Reading a cupin surface: side-chain lessons from a three-helix minibinder

Begin with a glutamate. It sits on a strand of the target, its side chain carries a negative charge, and the residues around it are mostly small or greasy. Any binder that covers this surface has to find something to do with that charge while also lying flat against its nonpolar neighbours.

The target is a cupin domain-containing protein from Methylobacterium; cupins are a large family built around a compact beta-barrel. Its sequence, possibly one domain of a longer protein, is:

Target: MNVLDHARQDVEAWREGVDTRMRVSALTNAHQLCIFEQFCAPGLGAPVHIHAVEEVLEVMEGQAEITLGDESRVVTADQSVVIPAGMRHGFRNIGTGILKVRATLAAAIFEASYDGRGEVSRRYTPP

The binder is a 66-residue minibinder with a long first helix, a short second helix and a long third helix:

Starting binder: SLEREIRELEEQLENLREYMAAIRQAEDAEEYRSPEGGFVLRLYQRGYRRTEREYERAVRELEALR

Folding the sequences together gives this model.
């Protein structure tokens, strides 16, 4: 049994004002899903993007505006949004403190395509 | 509603198709020729087929109500 101690895992700079902890992934011996957390400064978050797979995006602390397709909602602690594969979405911290979110993707790696970038982003693939 | 669900599924299919095309272009340019690139393409192909089945189901259900 390989027990992951998340308190000992690094938090990485992801983009300006957004830090990420990858909790479970292919690098920690998962094969079918990954789980990561993001810590977002006020006004920041994720620009509009899609994934190849379904995502569950949970707000752990703070207040987020989550956009899914043409709809936006305020989401707060202990609430989740299911994001279908291929559906454009994003979020931003609309509170005054740090927004903490936890995401689960139905793949063992992170992958995304961002609007306006013209590229597919991949992270946490095994060497 | 079923009409809204069908429109959302059509958008998802379009987005997934565009991504698969982009991945295939990257593989032709050797950017995604590694096993990881093939894995990502298979993820999109699987997501596309599942979404297509849901679209076909929703269309059939809508037609059955008319």
């Amino acid at each position: 049994m390989n027990v992951l101690d998340h308190a000992r895992q690094d938090v990485e700079a992801w983009r300006e004002g957004v830090d990420t902890r990858m909790r479970v992934s292919a690098l920690t011996n998962a094969h079918q899903l990954c789980i990561f957390e993001q810590f977002c400064a006020p006004g920041l978050g994720a620009p509009v993007h899609i994934h190849a797979v379904e995502e569950v995006l949970e707000v752990m602390e703070g207040q987020a505006e989550i956009t899914l397709g043409d709809e936006s909602r305020v989401v707060t602690a202990d609430q989740s949004v299911v994001i279908p594969a291929g559906m454009r979405h994003g979020f931003r911290n609309i509170g005054t403190g740090i927004l903490k979110v936890r995401a689960t993707l139905a793949a063992a790696i992170f992958e995304a395509s961002y609007d306006g970038r013209g590229e597919v982003s991949r992270r946490y693939t095994p060497p | 509603s079923l009409e809204r669900e069908i429109r959302e599924l059509e958008e998802q299919l379009e987005n997934l198709r565009e991504y698969m095309a982009a991945i295939r272009q990257a593989e032709d340019a050797e950017e995604y020729r590694s096993p990881e690139g093939g894995f990502v393409l298979r993820l999109y192909q699987r997501g596309y087929r599942r979404t297509e089945r849901e679209y076909e189901r929703a269309v059939r259900e809508l037609e059955a109500l008319r």

The glutamate is Glu111. Near it on strands lie Ile50, Ala112, Ser113 and Arg122. The surrounding loops add Pro84, Ala85, Gly86 and Met87 on one side, and Ile109, Gly118, Glu119 and Val120 elsewhere. So the surface offers greasy patches, exposed backbone and a few charges of both signs.

All structures and binding effects described here are computed predictions; none has been measured. For the starting binder, the model does not settle on one way of docking, so its contacts cannot be listed. Each variant below is compared with the working design, meaning the best design so far.

1. For this binder, p.Tyr44Phe is predicted to be binding-neutral. Position 44 is on the third helix, and the change removes the hydroxyl of Tyr while keeping the aromatic ring. Neither version has a settled docking, so no contact can be compared. A plausible inference is that the shared ring keeps the two nearly equivalent here. The working design stays as it was.

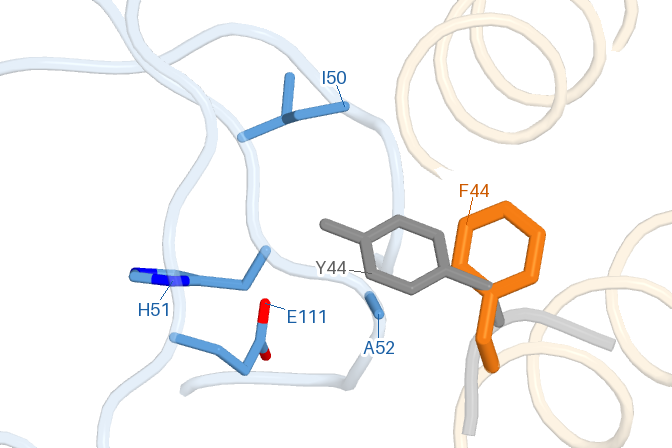
Close-up of p.Tyr44Phe, with the old side chain in gray, the new one in orange and the target's Ile50, His51, Ala52 and Glu111 in blue. Only one of the repeated predictions is pictured each time, with dashes for its possible hydrogen bonds; the description keeps to bonds found in a majority of the models.

2. Entry p.Gly37Ala, predicted effect: neutral for binding. This position is near the start of the third helix, and the change adds a single methyl group. The docking remains unresolved before and after, so the contacts offer no explanation; perhaps so small an addition simply matters little. The working design is kept.

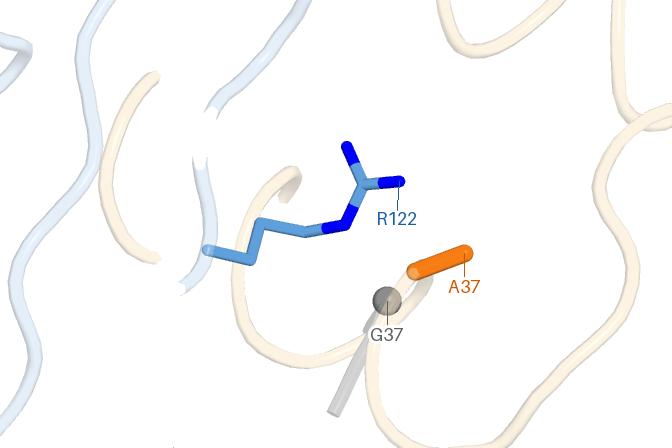
Close-up of p.Gly37Ala, with the target's Arg122 drawn.

3. The predicted effect of p.Phe39Met/p.Leu43Gly/p.Tyr44Ser on binding, judged against the working design, is a reduction. All three positions are on the third helix. Together the changes remove two aromatic rings and a leucine side chain, leaving much less nonpolar surface, which may be why the variant does worse. Without a dependable docking, that stays an inference, and the loss cannot be pinned on any one change. The working design is unchanged.

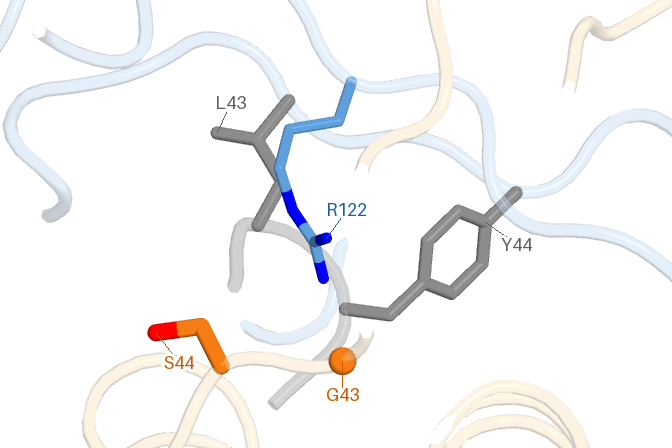
Close-up of p.Leu43Gly and p.Tyr44Ser, with the earlier binder laid onto the variant's pose and the target's Arg122 drawn.

4. As a variant of the working design, p.Gln12Pro/p.Leu16Ser/p.Val40Ala is predicted to be a weaker binder of the target. Positions 12 and 16 are on the first helix, position 40 on the third. Proline fits poorly inside a helix, serine is polar where leucine is greasy, and alanine is smaller than valine. Any of these could contribute, but they arrive together and no contacts are resolved, so none can be singled out. The variant is set aside.

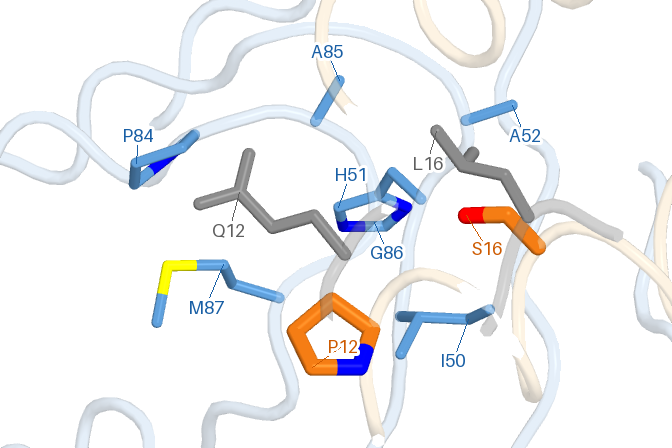
Close-up of p.Gln12Pro and p.Leu16Ser, with the target's Ile50, His51, Ala52, Pro84, Ala85, Gly86 and Met87 drawn.

5. For this binder, p.Gln12Phe is predicted to hinder binding. The change puts a large, greasy ring on the first helix in place of a polar amide. The model gives no reliable contacts for either residue. One cautious reading is that position 12 is better served by a polar group than by a purely nonpolar one. The working design still has Gln12.

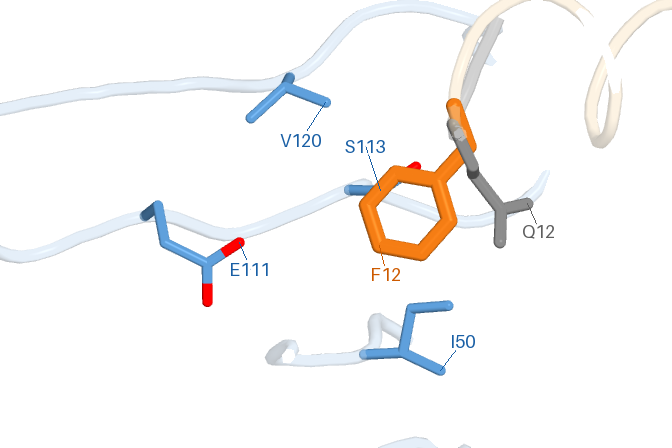
Close-up of p.Gln12Phe, with the earlier binder laid onto the variant's pose and the target's Ile50, Glu111, Ser113 and Val120 drawn.

6. Entry p.Leu16Asn, predicted effect: unfavorable for binding. Here a nonpolar side chain on the first helix becomes a polar one of similar size. Contacts are again undefined on both sides of the comparison. The likely inference is that position 16 loses something by giving up its greasy character. Leu16 is retained.

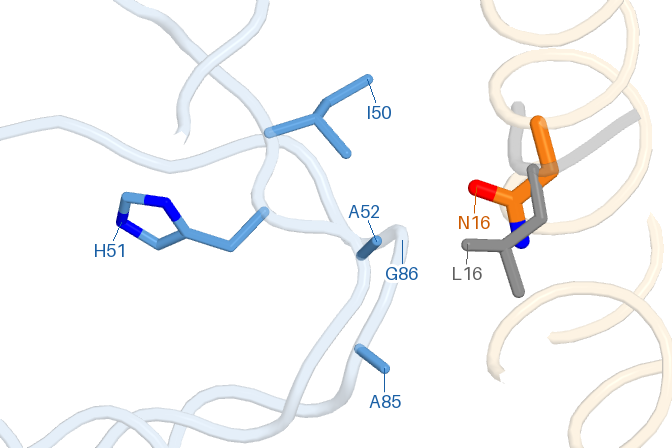
Close-up of p.Leu16Asn, with the target's Ile50, His51, Ala52, Ala85 and Gly86 drawn.

7. The predicted effect of p.Gly47Tyr on binding, judged against the working design, is a reduction. Glycine has no side chain, and this change gives the third helix a large aromatic one at that point. More ring does not automatically mean more binding: the added bulk may be hard to accommodate, though with no settled docking the contacts cannot confirm it. Gly47 remains.

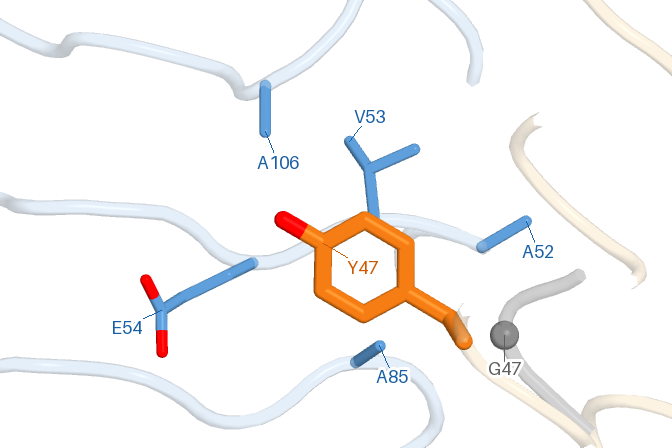
Close-up of p.Gly47Tyr, with the target's Ala52, Val53, Glu54, Ala85 and Ala106 drawn.

8. As a variant of the working design, p.Asn15Phe is predicted to be a weaker binder of the target. Position 15 is on the first helix, and the change trades a compact polar amide for a bulky nonpolar ring. Losing the amide's hydrogen-bonding ability is one possible reason, but the model shows no trustworthy contact for either residue. Asn15 stays.

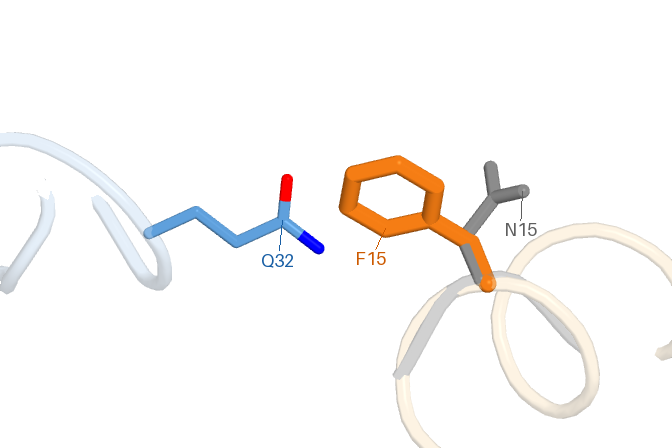
Close-up of p.Asn15Phe, with the earlier binder laid onto the variant's pose and the target's Gln32 drawn.

9. For this binder, p.Gln12Arg is predicted to help binding, and by a large margin. Gln12 had no definable contacts, whereas the model now docks the binder clearly. Arg12 lies against the target's Pro84, Gly86 and Met87, and its side chain hydrogen-bonds to the backbone of Ala85. Arginine is long, with a greasy stem and a charged, polar end, which probably suits a loop that offers both nonpolar surface and exposed backbone. This variant becomes the working design.

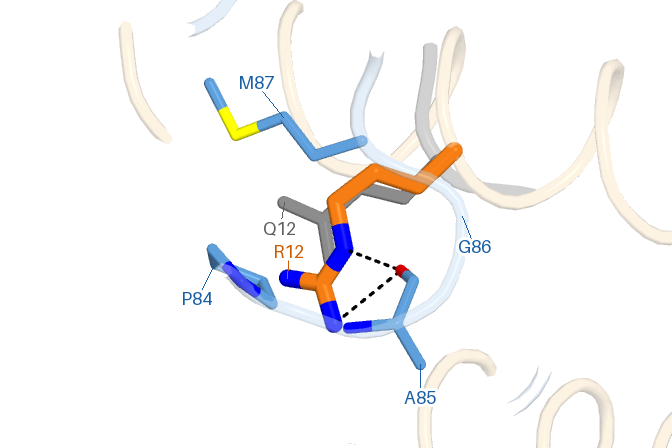
Close-up of p.Gln12Arg, with the target's Pro84, Ala85, Gly86 and Met87 drawn.

10. Entry p.Arg12Gln/p.Val40Asp/p.Tyr44Phe, predicted effect: strongly unfavorable for binding. In the working design, Arg12 holds the Pro84 to Met87 loop, Val40 rests against the target's Arg122, and Tyr44 touches Ala52 and Glu111 while hydrogen-bonding to Glu111 and Ser113. In the variant, none of these contacts can be relied on. Reverting position 12 alone would recreate the starting binder, already predicted to be far weaker, so that change could account for much of the loss. What the other two add is not separable. The working design keeps Arg12, Val40 and Tyr44.

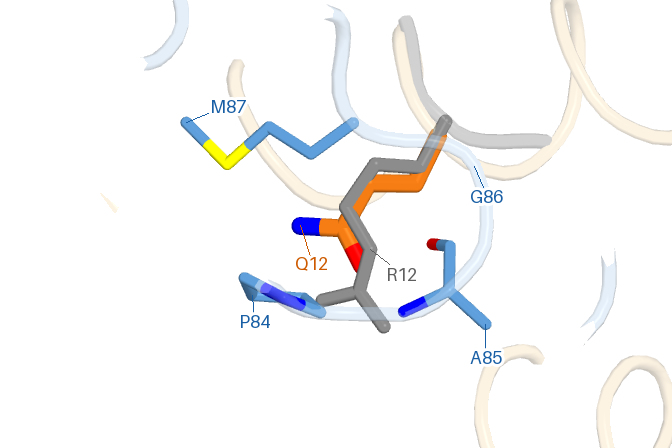
Close-up of p.Arg12Gln, with the target's Pro84, Ala85, Gly86 and Met87 drawn.

11. The predicted effect of p.Leu65Ala on binding, judged against the working design, is neutral. Position 65 is at the far end of the third helix, next to the binder's last residue. Neither leucine nor alanine keeps a lasting contact with the target, so trimming the side chain probably has little to disturb. Leu65 stays in the working design.

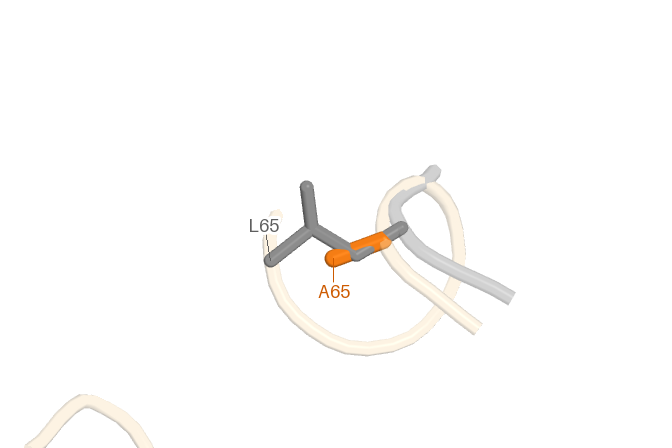
Close-up of p.Leu65Ala, where no target residue is close enough to be drawn.

12. As a variant of the working design, p.Asn15Asp/p.Leu16Val/p.Glu18Asp is predicted to be a far weaker binder of the target. All three positions are on the first helix. Beforehand, the side chain of Asn15 hydrogen-bonds to the backbone of the target's Gly86, Leu16 lies against the same glycine, and Glu18 only grazes Arg117. Afterwards the docking is no longer dependable. Each change looks modest on paper, and this variant alone cannot say which one matters. None is carried forward.

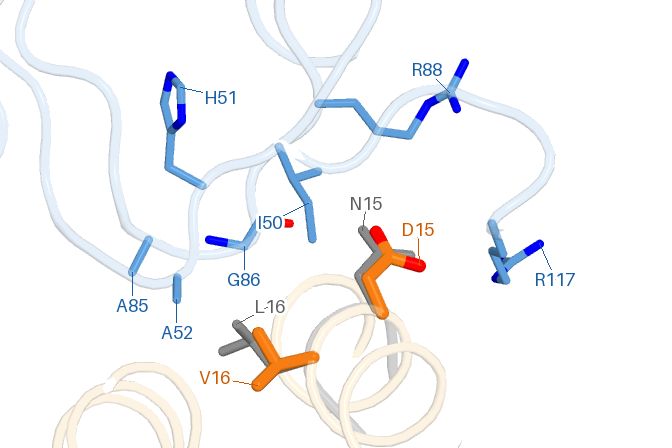
Close-up of p.Asn15Asp and p.Leu16Val, with the variant laid onto the earlier design's pose and the target's Ile50, His51, Ala52, Ala85, Gly86, Arg88 and Arg117 drawn.

13. For this binder, p.Asn15Asp is predicted to hinder binding severely. The two side chains are close in size, but aspartate replaces a neutral amide with a negatively charged group. The hydrogen bond from Asn15 to the backbone of Gly86 is lost, along with a clear docking. The inference is that this spot needs the amide itself, not merely something small and polar. As a single change, it also shows that p.Asn15Asp is enough by itself for a large predicted loss. Asn15 is kept.

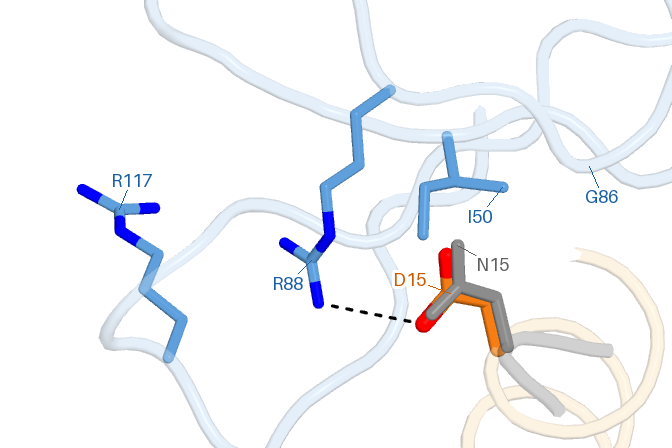
Close-up of p.Asn15Asp, with the target's Ile50, Gly86, Arg88 and Arg117 drawn.

14. Entry p.Ile23Met/p.Glu31Asp/p.Phe39Tyr, predicted effect: favorable for binding. Residue 23, on the first helix, shifts from a glancing touch on the target's Arg122 to an equally light one on Ser113. Residue 31, on the second helix, has no lasting contact in either form. Residue 39, on the third helix, rests on Ile109 both as Phe and as Tyr, so the aromatic contact survives the added hydroxyl. These contacts hardly explain the gain, and the three changes cannot be ranked. All three enter the working design.

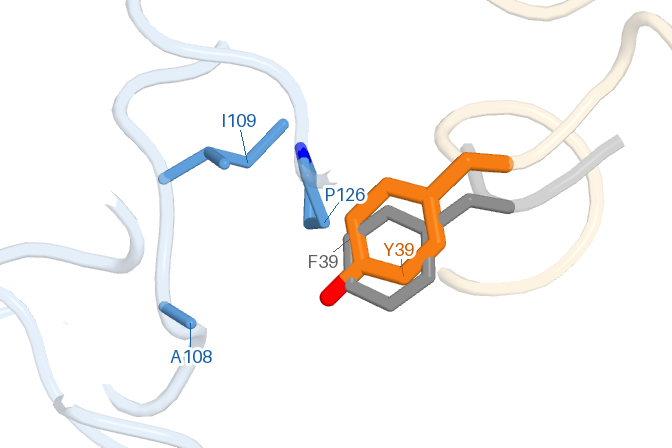
Close-up of p.Phe39Tyr, with the target's Ala108, Ile109 and Pro126 drawn.

15. The predicted effect of p.Leu16Pro on binding, judged against the working design, is a large reduction. Oddly, Pro16 still lies against Gly86, as Leu16 does. The variant even gains contacts: Arg4 forms a salt bridge with the target's Glu71, Asn15 reaches Ile50, and Leu43 reaches Val53. The contact list therefore does not explain the loss. A likely reason is that proline disrupts the first helix, which carries several interface residues. Leu16 stays.

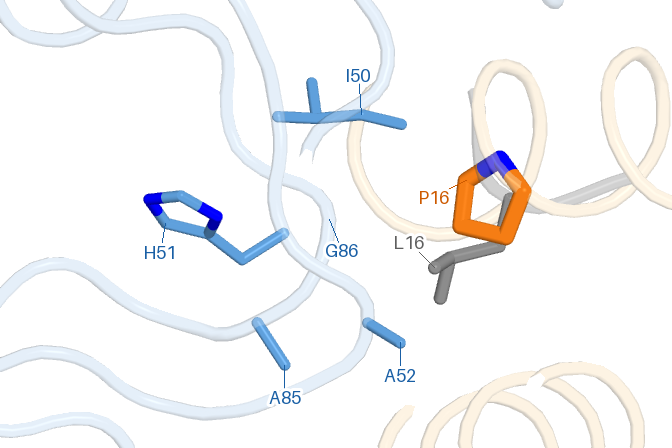
Close-up of p.Leu16Pro, with the target's Ile50, His51, Ala52, Ala85 and Gly86 drawn.

16. As a variant of the working design, p.Arg12Gln/p.Tyr19Gln/p.Asp31Gly is predicted to be an equally effective binder of the target. Gln12 still lies on Gly86 and Met87 but loses Pro84 and the hydrogen bond to the backbone of Ala85. Tyr19, which touched Ile50 and Ser113 and hydrogen-bonded to the backbone of Tyr114, gives way to a glutamine that touches and hydrogen-bonds to Ser113. Position 31 has no lasting contact either way. Elsewhere, Arg4 pairs with the target's Asp70, Glu8 meets Met87 and Leu16 meets Ala85. Gains may offset losses, but the separate effects remain hidden. The working design is unchanged.

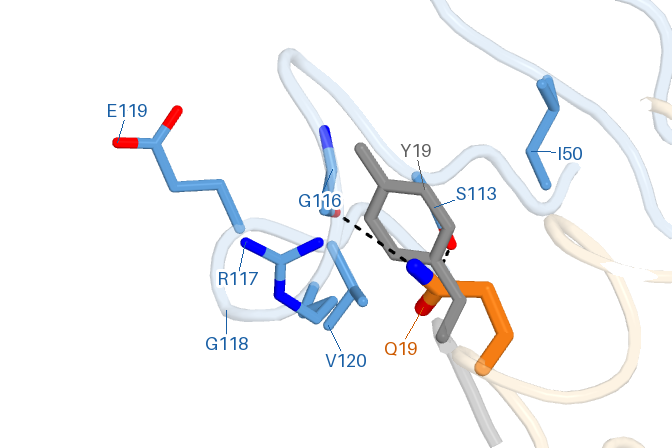
Close-up of p.Tyr19Gln, with the target's Ile50, Ser113, Gly116, Arg117, Gly118, Glu119 and Val120 drawn.

17. For this binder, p.Tyr19Thr is predicted to help binding. The change gives up real contacts: Tyr19 lay on Ile50 and Ser113 and hydrogen-bonded to the backbone of Tyr114, while Thr19 only skims Ile50, Ser113 and Val120. In exchange, the binder's Ala22 meets Gly118, and Val40 and Tyr44 both reach Val120. The smaller side chain may let its neighbours settle closer to this loop. The variant becomes the working design.

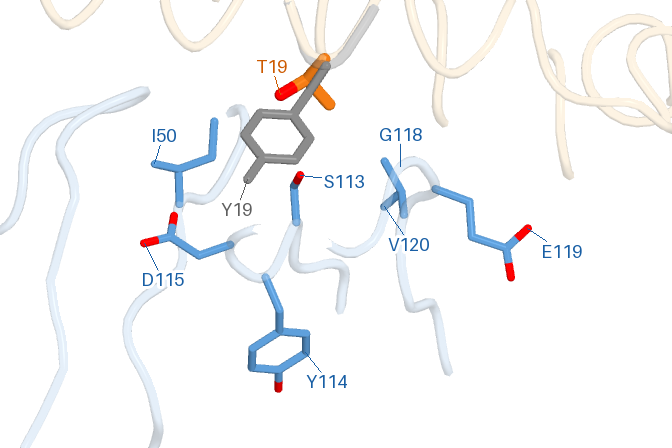
Close-up of p.Tyr19Thr, with the target's Ile50, Ser113, Tyr114, Asp115, Gly118, Glu119 and Val120 drawn.

This last working design is the best overall, predicted to be far stronger than the starting binder. It differs from it by p.Gln12Arg/p.Tyr19Thr/p.Ile23Met/p.Glu31Asp/p.Phe39Tyr:

Final binder: SLEREIRELEERLENLRETMAAMRQAEDAEDYRSPEGGYVLRLYQRGYRRTEREYERAVRELEALR

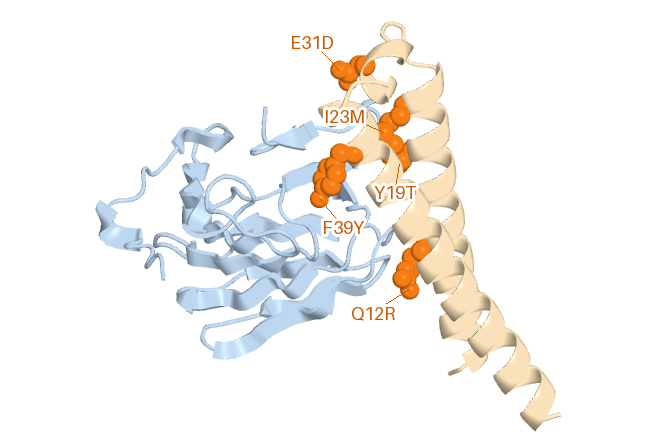
The whole final complex, with the target in pale blue, the binder in pale orange and the side chains that differ from the start shown as orange spheres.

What does this target want from a binder? On the first helix, the predictions favor a long, positively charged side chain at position 12, where Arg12 can lie along Pro84, Gly86 and Met87 and reach the backbone of Ala85. Phenylalanine is predicted to be worse there. Glutamine is far weaker in the starting binder, yet tolerated later alongside two other changes, so the need for arginine may depend on its surroundings. Position 15 calls for asparagine, which bonds to the backbone of Gly86; both aspartate and phenylalanine are predicted to cost binding. Position 16 favors leucine over asparagine and proline. At position 19, small threonine is predicted to beat tyrosine.

On the third helix, the predictions favor a greasy and aromatic face. Tyr39 and Leu43 cover Ile109, Val40 lies against Val120 and Arg122, and Tyr44 answers the glutamate we began with, hydrogen-bonding to Glu111 while touching His51, Ala52 and Val120. Stripping this face is predicted to hurt, although those changes always came in groups, so each residue's share is uncertain.

Charge deserves a last look. In the final model, Asp31 forms a salt bridge with the target's Arg122, though its own contribution was never isolated. Asp28 sits near Glu119, a like-charged pairing that is generally best avoided. The predictions also advise against proline at position 16 and a bulky ring at position 47, while position 65, away from the target, appears free to vary.